Improving a nanobody against an NTF2 family protein

The target is a nuclear transport factor 2 (NTF2) family protein from Cellvibrionales, possibly one domain of it.

Target sequence: MNTEFVEAYYQTYNSEDPVALSQFYHDDVELSSSQGTQVGVDSILDTYRYLISIFNDQMTPEKITIKGDQVEVMISDRFTAKVNVDDFMGMALAAGDSFTLKLRGIYTVVDEKFKTIVIEQVE

Starting nanobody: EVQLQASGGGFVQPGGSLRLSCAASGSTLSTKPVGWFRQAPGKEREFVSAILVYGGGTSYYADSVKGRFTISRDNSKNTVYLQMNSLRAEDTATYYCAPKLNPYMPIPDKYWGQGTQVTVSS

Backbone model:
Amino acid sequence: MNTEFVEAYYQTYNSEDPVALSQFYHDDVELSSSQGTQVGVDSILDTYRYLISIFNDQMTPEKITIKGDQVEVMISDRFTAKVNVDDFMGMALAAGDSFTLKLRGIYTVVDEKFKTIVIEQVE
Amino acid sequence: EVQLQASGGGFVQPGGSLRLSCAASGSTLSTKPVGWFRQAPGKEREFVSAILVYGGGTSYYADSVKGRFTISRDNSKNTVYLQMNSLRAEDTATYYCAPKLNPYMPIPDKYWGQGTQVTVSS
């Protein structure tokens, strides 16, 4: 596993292709964040499908650090609304509006697939 | 303005059951992922359960509640429920419902309403 593998993951993520994206995850992958832990590739893809139905979500890896089977990535994650977003919890974005989150991703790779993922927001 | 409101909390003995409701006015819940969260005094808010949109409304749970809690959606009533069985003292908390966004997208502070208190005590 190398930098090109990690870059291919983000390129696939950015392509909005859930079938291609699924190939990067173990079936029992665990994704953890401040919003809790999701287990299983189907759970992750269900959330991804919802997100890309309302946002263009572009992740840019800014720094990739590989230590054995563990990868740390500093990510610039830009969201652009595909539609007017004002109907869920009062989030008011016009189509075309965008915002960016800075994230840290910590991944464990087993057999060229992600087994665990931890996502943290960085100020 | 926040339109999701959690209700149905109360006082219950260990081993008892409660059903919480998450309702919206002026907004349709059938097309939105919804999550339950809880916060005990002196602790940070933690994830409890979520019901998603695709795949027939896939549900998932924190390990601490798996097997005891069941999340469900009733689109005819525009309501998401959390059925809590086999309640324990450690389940005592204020429970909130909120949109379940992508795991790395934060839920802005303004969406956390008053919540509903669940107290499990003998």
């Amino acid at each position: 596993m190398n930098t090109e593998f990690v870059e291919a993951y983000y390129q696939t993520y950015n392509s909005e292709d859930p079938v291609a994206l699924s190939q990067f995850y173990h079936d029992d992958v665990e994704l953890s964040s401040s919003q809790g832990t999701q287990v299983g590739v189907d759970s992750i893809l269900d959330t991804y499908r919802y997100l890309i139905s309302i946002f263009n979500d572009q992740m840019t890896p800014e720094k990739i650090t590989i230590k054995g089977d563990q990868v740390e990535v500093m990510i610039s994650d830009r969201f652009t609304a595909k539609v007017n977003v004002d109907d869920f919890m009062g989030m008011a974005l016009a189509a075309g509006d965008s915002f960016t989150l800075k994230l840290r991703g910590i991944y464990t790779v087993v057999d060229e697939k992600f087994k665990t993922i931890v996502i943290e927001q960085v100020e | 303005e926040v339109q999701l409101q959690a209700s149905g909390g109360g006082f219950v003995q260990p081993g008892g059951s409660l059903r919480l409701s998450c309702a919206a006015s002026g907004s349709t819940l059938s097309t939105k992922p919804v999550g339950w969260f809880r916060q005990a005094p002196g602790k940070e808010r933690e994830f409890v359960s979520a019901i998603l949109v695709y795949g027939g409304g896939t549900s998932y749970y924190a390990d601490s509640v798996k097997g005891r809690f069941t999340i469900s959606r009733d689109n005819s009533k525009n309501t998401v429920y959390l059925q809590m069985n086999s309640l324990r003292a450690e389940d005592t908390a204020t429970y909130y419902c909120a949109p379940k966004l992508n795991p790395y997208m934060p839920i802005p502070d303004k969406y956390w309403g008053q919540g509903t208190q669940v107290t499990v005590s003998s």

The site includes the target's Ser33 to Gly36 loop, a helix carrying Asp46, Arg49 and Tyr50, nonpolar strand residues such as Leu31, Phe79, Phe99 and Ile119, and a loop bearing Phe88 and Met89. Numbering runs sequentially along each chain rather than by an antibody scheme.

All structures are models, and the effects on binding are predicted from them, not measured. Each mutant is made from the best nanobody so far, called the reference, and compared with it.

1. Pro103Lys/Tyr104Asp changes two CDR3 residues. The proline touches target Leu31 and Thr47 and hydrogen-bonds through its backbone to Ser33; the tyrosine meets target Tyr13, Met59, Leu103 and Ile119. Once the pair is introduced, the predicted interaction weakens. No reliable pose emerges. Charges probably suit this largely nonpolar surface poorly, though neither mutation can be blamed alone.

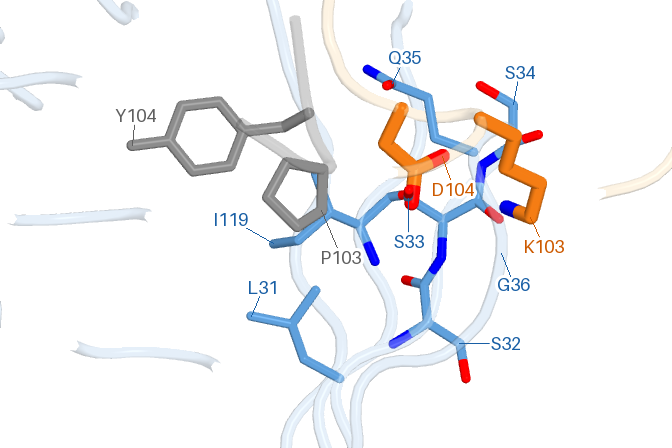
Pro103Lys/Tyr104Asp is laid onto the reference pose, with old side chains gray, new ones orange and target residues, including Leu31, Ser33 and Ile119, blue. Here and below, any dashes link polar atoms that lie close in one sampled model; the description keeps to bonds found in a majority of the models.

2. Tyr54Trp enlarges a CDR2 residue that lies against target Asp46, Arg49 and Tyr50, with a backbone hydrogen bond to Asp46. The predicted effect on binding is negative. The mutant cannot be placed with confidence, so its contacts offer no explanation.

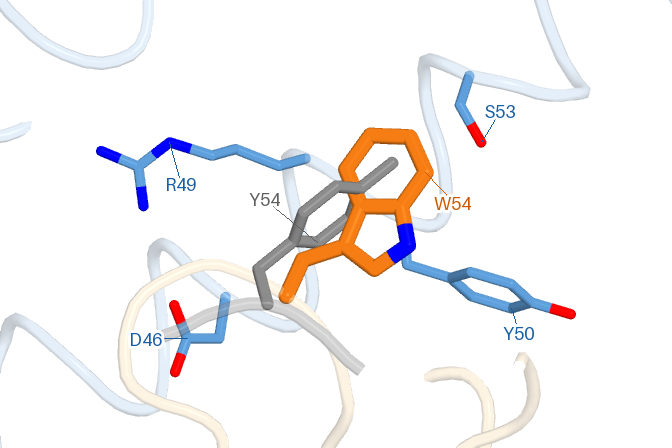
Tyr54Trp is shown with target Asp46, Arg49 and Tyr50.

3. Leu101Val/Pro103Arg alters a CDR3 leucine touching target Phe88 and the proline beside target Leu31 and Thr47. In the presence of both mutations, modelled binding appears diminished. The pose is uncertain. A long, charged residue may again fit badly in the proline's place, but the valine could also contribute.

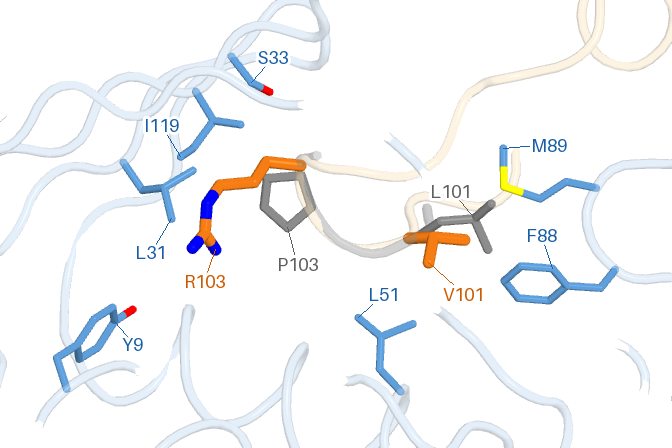
Leu101Val/Pro103Arg is shown with target Leu31, Ser33 and Phe88.

4. Pro99Thr replaces a CDR3 residue that has no consistent contact with the target. Against the reference, its predicted binding is judged worse. No dependable pose results. Proline restricts the backbone, so it may help by shaping the loop.

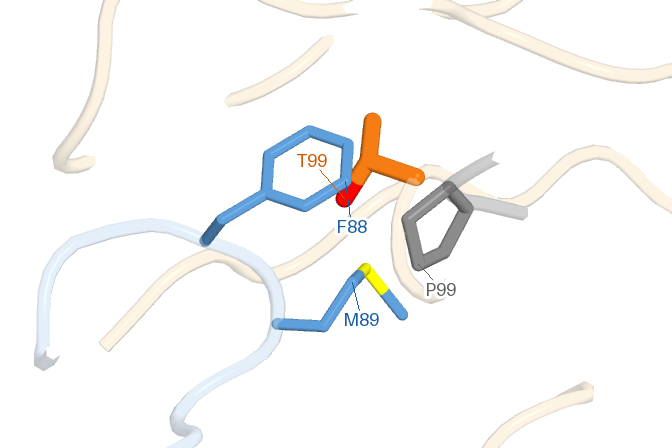
Pro99Thr is laid onto the reference pose near target Phe88 and Met89.

5. Lys100Leu removes a charge from a CDR3 residue resting on target Gln35. This mutant shows better predicted binding and becomes the reference. Leucine keeps that contact. Binder Tyr60 gains a hydrogen bond to the target Gln35 backbone and binder Lys110 a salt bridge to target Asp87, while binder Met105 loses its backbone bond to Gln35. Leucine plausibly offers similar packing without the cost of partly burying a charge.

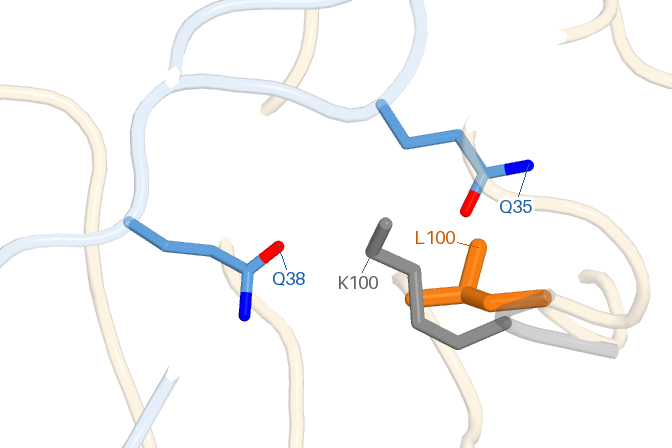
Lys100Leu is shown with target Gln35 and Gln38.

6. Tyr54Phe removes the hydroxyl from the ring lying against target Asp46, Arg49 and Tyr50. Here the prediction is that binding is sharply down. The pose is unresolved. Both replacements suggest a preference for tyrosine, but the contacts do not explain it, since the modelled hydrogen bond uses the backbone.

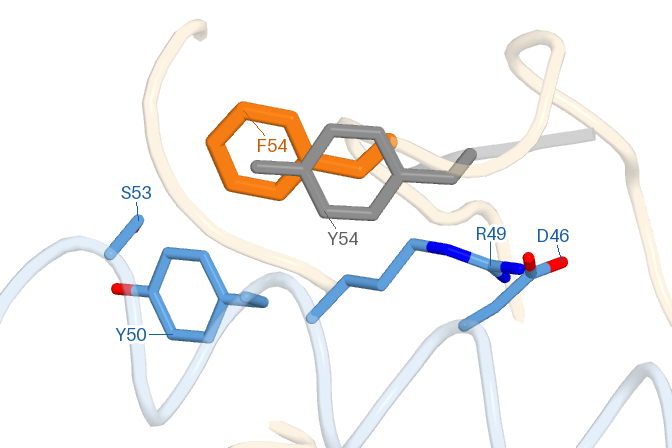
Tyr54Phe is shown with target Asp46, Arg49 and Tyr50.

7. Pro108Phe puts an aromatic ring at a CDR3 position touching target Met89. Once it is introduced, the predicted interaction weakens greatly. No convincing pose is found; added bulk or lost rigidity may disturb the loop.

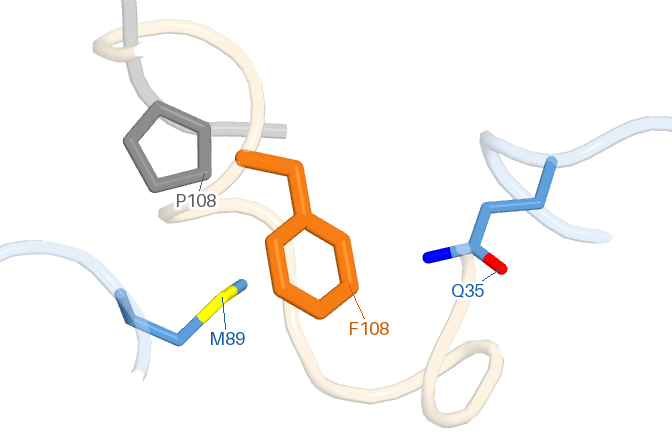
Pro108Phe is laid onto the reference pose near target Gln35 and Met89.

8. Leu52Asn/Val53His makes two CDR2 residues more polar. The leucine touches target Ser43 and Asp46, and the valine backbone hydrogen-bonds to that aspartate. The computed effect on binding is strongly negative. Placement is unreliable. Nonpolar packing beside the target helix may be lost, though the two mutations cannot be separated.

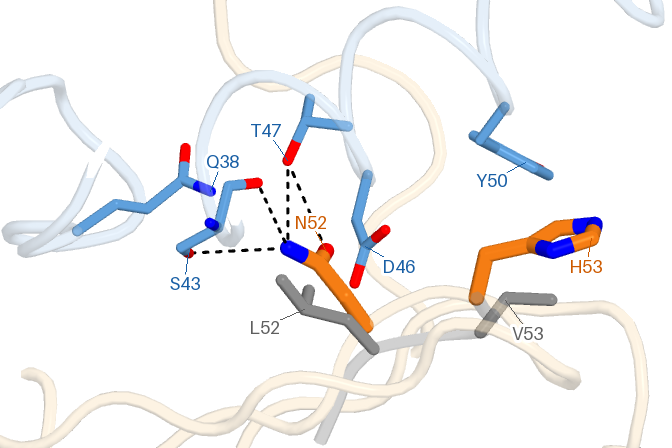
Leu52Asn/Val53His is shown with target Ser43, Asp46 and Tyr50.

9. Tyr104Ala removes a ring that now hydrogen-bonds to target Tyr13 and contacts target Leu51, Met59, Leu103 and Ile119. In its presence, predicted binding appears essentially unaffected, and the reference stays. Alanine reaches only target Leu103, but binder Met105 regains its backbone bond to target Gln35 and meets target Phe88 and Phe99. These gains may compensate, or the tyrosine may contribute less than its contacts suggest.

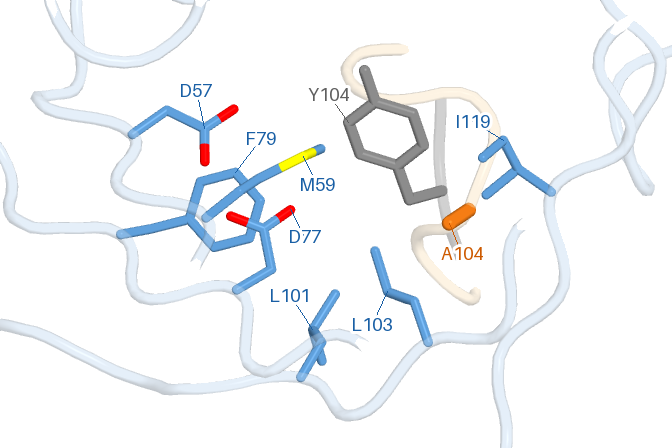
Tyr104Ala is shown with target Met59, Leu103 and Ile119.

10. Asn102Ile/Tyr104Phe changes that same tyrosine and an asparagine that touches target Phe88 and bonds through its backbone to target Gln35. Predicted binding is judged far better, and both mutations are carried forward. Ile102 keeps the backbone bond and meets target Phe55, Met91 and Phe99. Phe104 sits differently from the tyrosine, against target Leu31, Ser33 and Ile119, with backbone bonds to Ser34 and Gln35. Binder Met105 also bonds to target Gln35, while binder Lys110 loses its salt bridge. Shedding polar groups probably lets CDR3 settle better against the nonpolar strands, but the credit belongs to the pair.

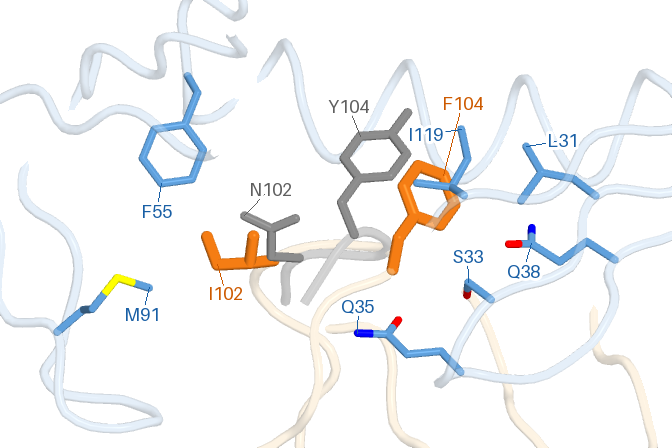
Asn102Ile/Tyr104Phe is shown with target Leu31, Gln35, Phe55, Met91 and Ile119.

11. Val53Ile/Met105Phe enlarges two residues. The valine backbone bonds to target Asp46; the methionine backbone bonds to target Gln35, and its side chain touches target Leu101 and Gln121. This mutant shows much poorer predicted binding. It has no trustworthy pose. A rigid ring may not fit where methionine bends, or isoleucine may crowd the target helix.

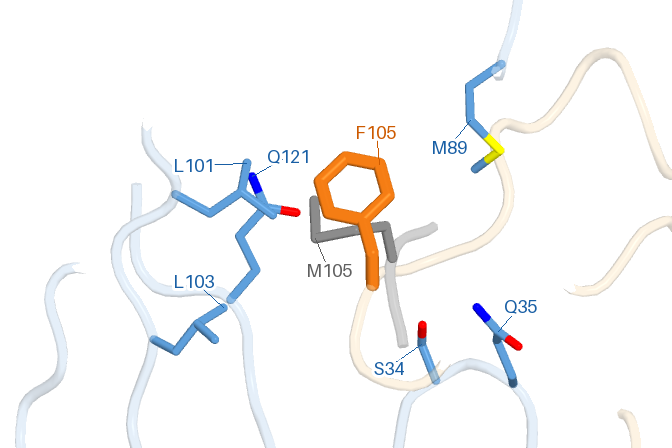
Met105Phe is shown with target Gln35, Leu101 and Gln121.

12. Lys32Tyr changes a CDR1 residue touching target Phe88. The prediction is that binding is up, making this the reference. Tyr32 lies against target Tyr50 instead, and the backbone of binder Leu101 gains a hydrogen bond to the same residue. Aromatic packing and the added bond probably secure the helix side of the site.

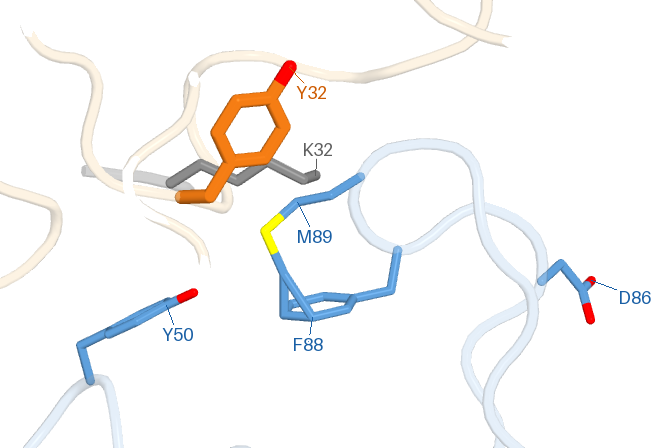
Lys32Tyr is shown with target Tyr50, Phe88 and Met89.

13. Leu100Lys restores lysine where leucine rests on target Gln35. Once it is introduced, the modelled interaction weakens greatly. Lysine hydrogen-bonds to the target Asp87 backbone instead, and binder Leu101 loses its bond and binder Pro103 its packing with target Tyr50. The new bond apparently cannot repay these losses, in keeping with the earlier preference for leucine.

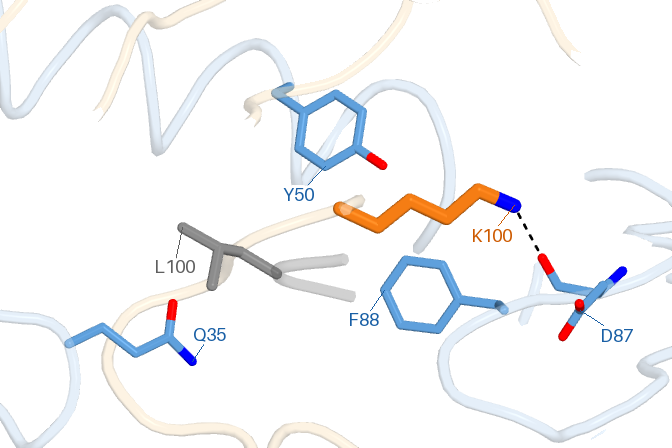
Leu100Lys is shown with target Gln35, Tyr50 and Asp87.

14. Phe104Met replaces a residue touching target Leu31, Ser33, Thr47 and Ile119, with backbone bonds to Ser34 and Gln35. The predicted effect is strongly negative. Methionine keeps most contacts but loses target Thr47 and Ser34, and binder Val53 leaves target Tyr50, although binder Lys110 recovers its salt bridge. Since alanine is tolerated in the earlier arrangement, the ring probably matters specifically in the reseated loop.

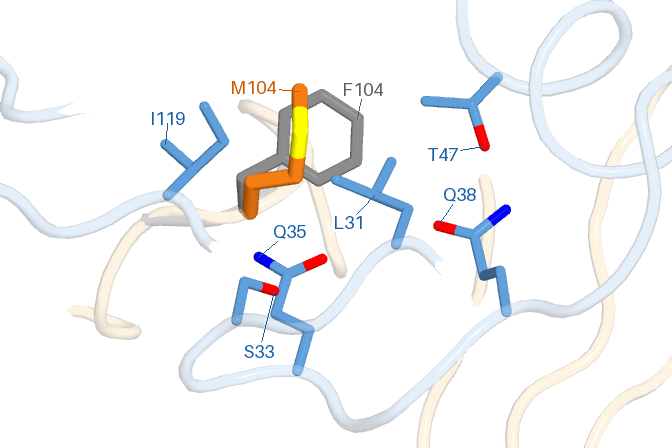
Phe104Met is shown with target Leu31, Ser33, Thr47 and Ile119.

15. Tyr32Phe removes the hydroxyl from the ring touching target Tyr50. In its presence, predicted binding appears about the same, so the reference keeps tyrosine. Phenylalanine holds the contact, while binder Val53 leaves target Tyr50 and binder Lys110 meets target Met89. The ring, more than the hydroxyl, seems to be what counts.

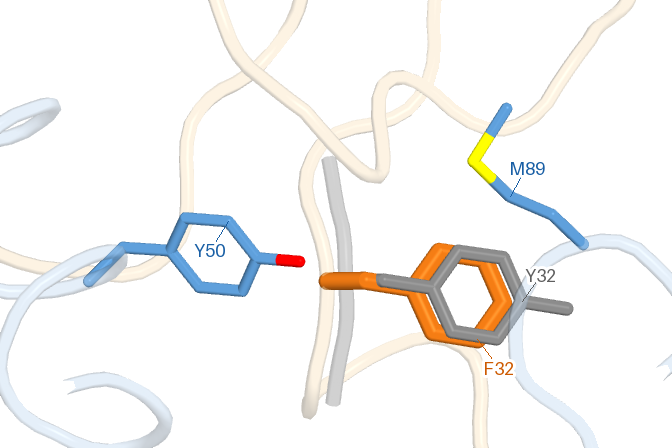
Tyr32Phe is shown with target Tyr50 and Met89.

The best design is mutant 12, carrying Lys32Tyr/Lys100Leu/Asn102Ile/Tyr104Phe. Its interface is modelled with confidence, and it is predicted to bind far better than the start.

Final sequence: EVQLQASGGGFVQPGGSLRLSCAASGSTLSTYPVGWFRQAPGKEREFVSAILVYGGGTSYYADSVKGRFTISRDNSKNTVYLQMNSLRAEDTATYYCAPLLIPFMPIPDKYWGQGTQVTVSS

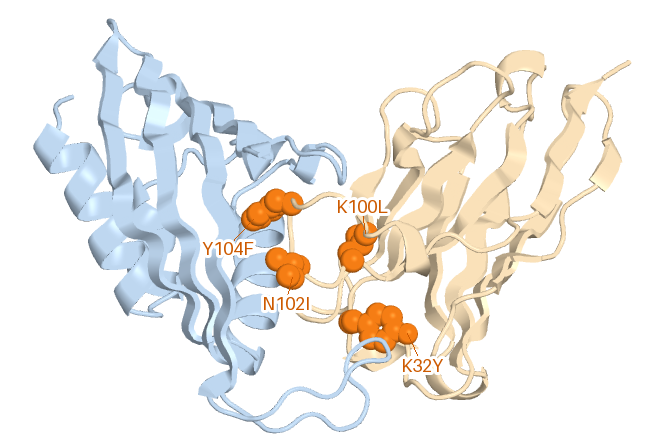
The final complex is shown with the target pale blue, the binder pale orange and the mutated side chains as orange spheres.

The predictions favor a nonpolar CDR3 stretch whose backbone hydrogen-bonds to target Ser34 and Gln35. In the binder, this means leucine at 100 against the target loop, and isoleucine at 102 paired with phenylalanine at 104 against the strands. Along the target helix, they favor an aromatic ring at binder position 32 and tyrosine at 54, both meeting target Tyr50.

They disfavor lysine at binder position 100, methionine in place of Phe104, and the tested replacements of Pro99 and Pro108. On the weaker evidence of paired mutations, they also favor keeping binder Leu52, Val53, Leu101, Pro103 and Met105, and avoiding charges at 103 and 104.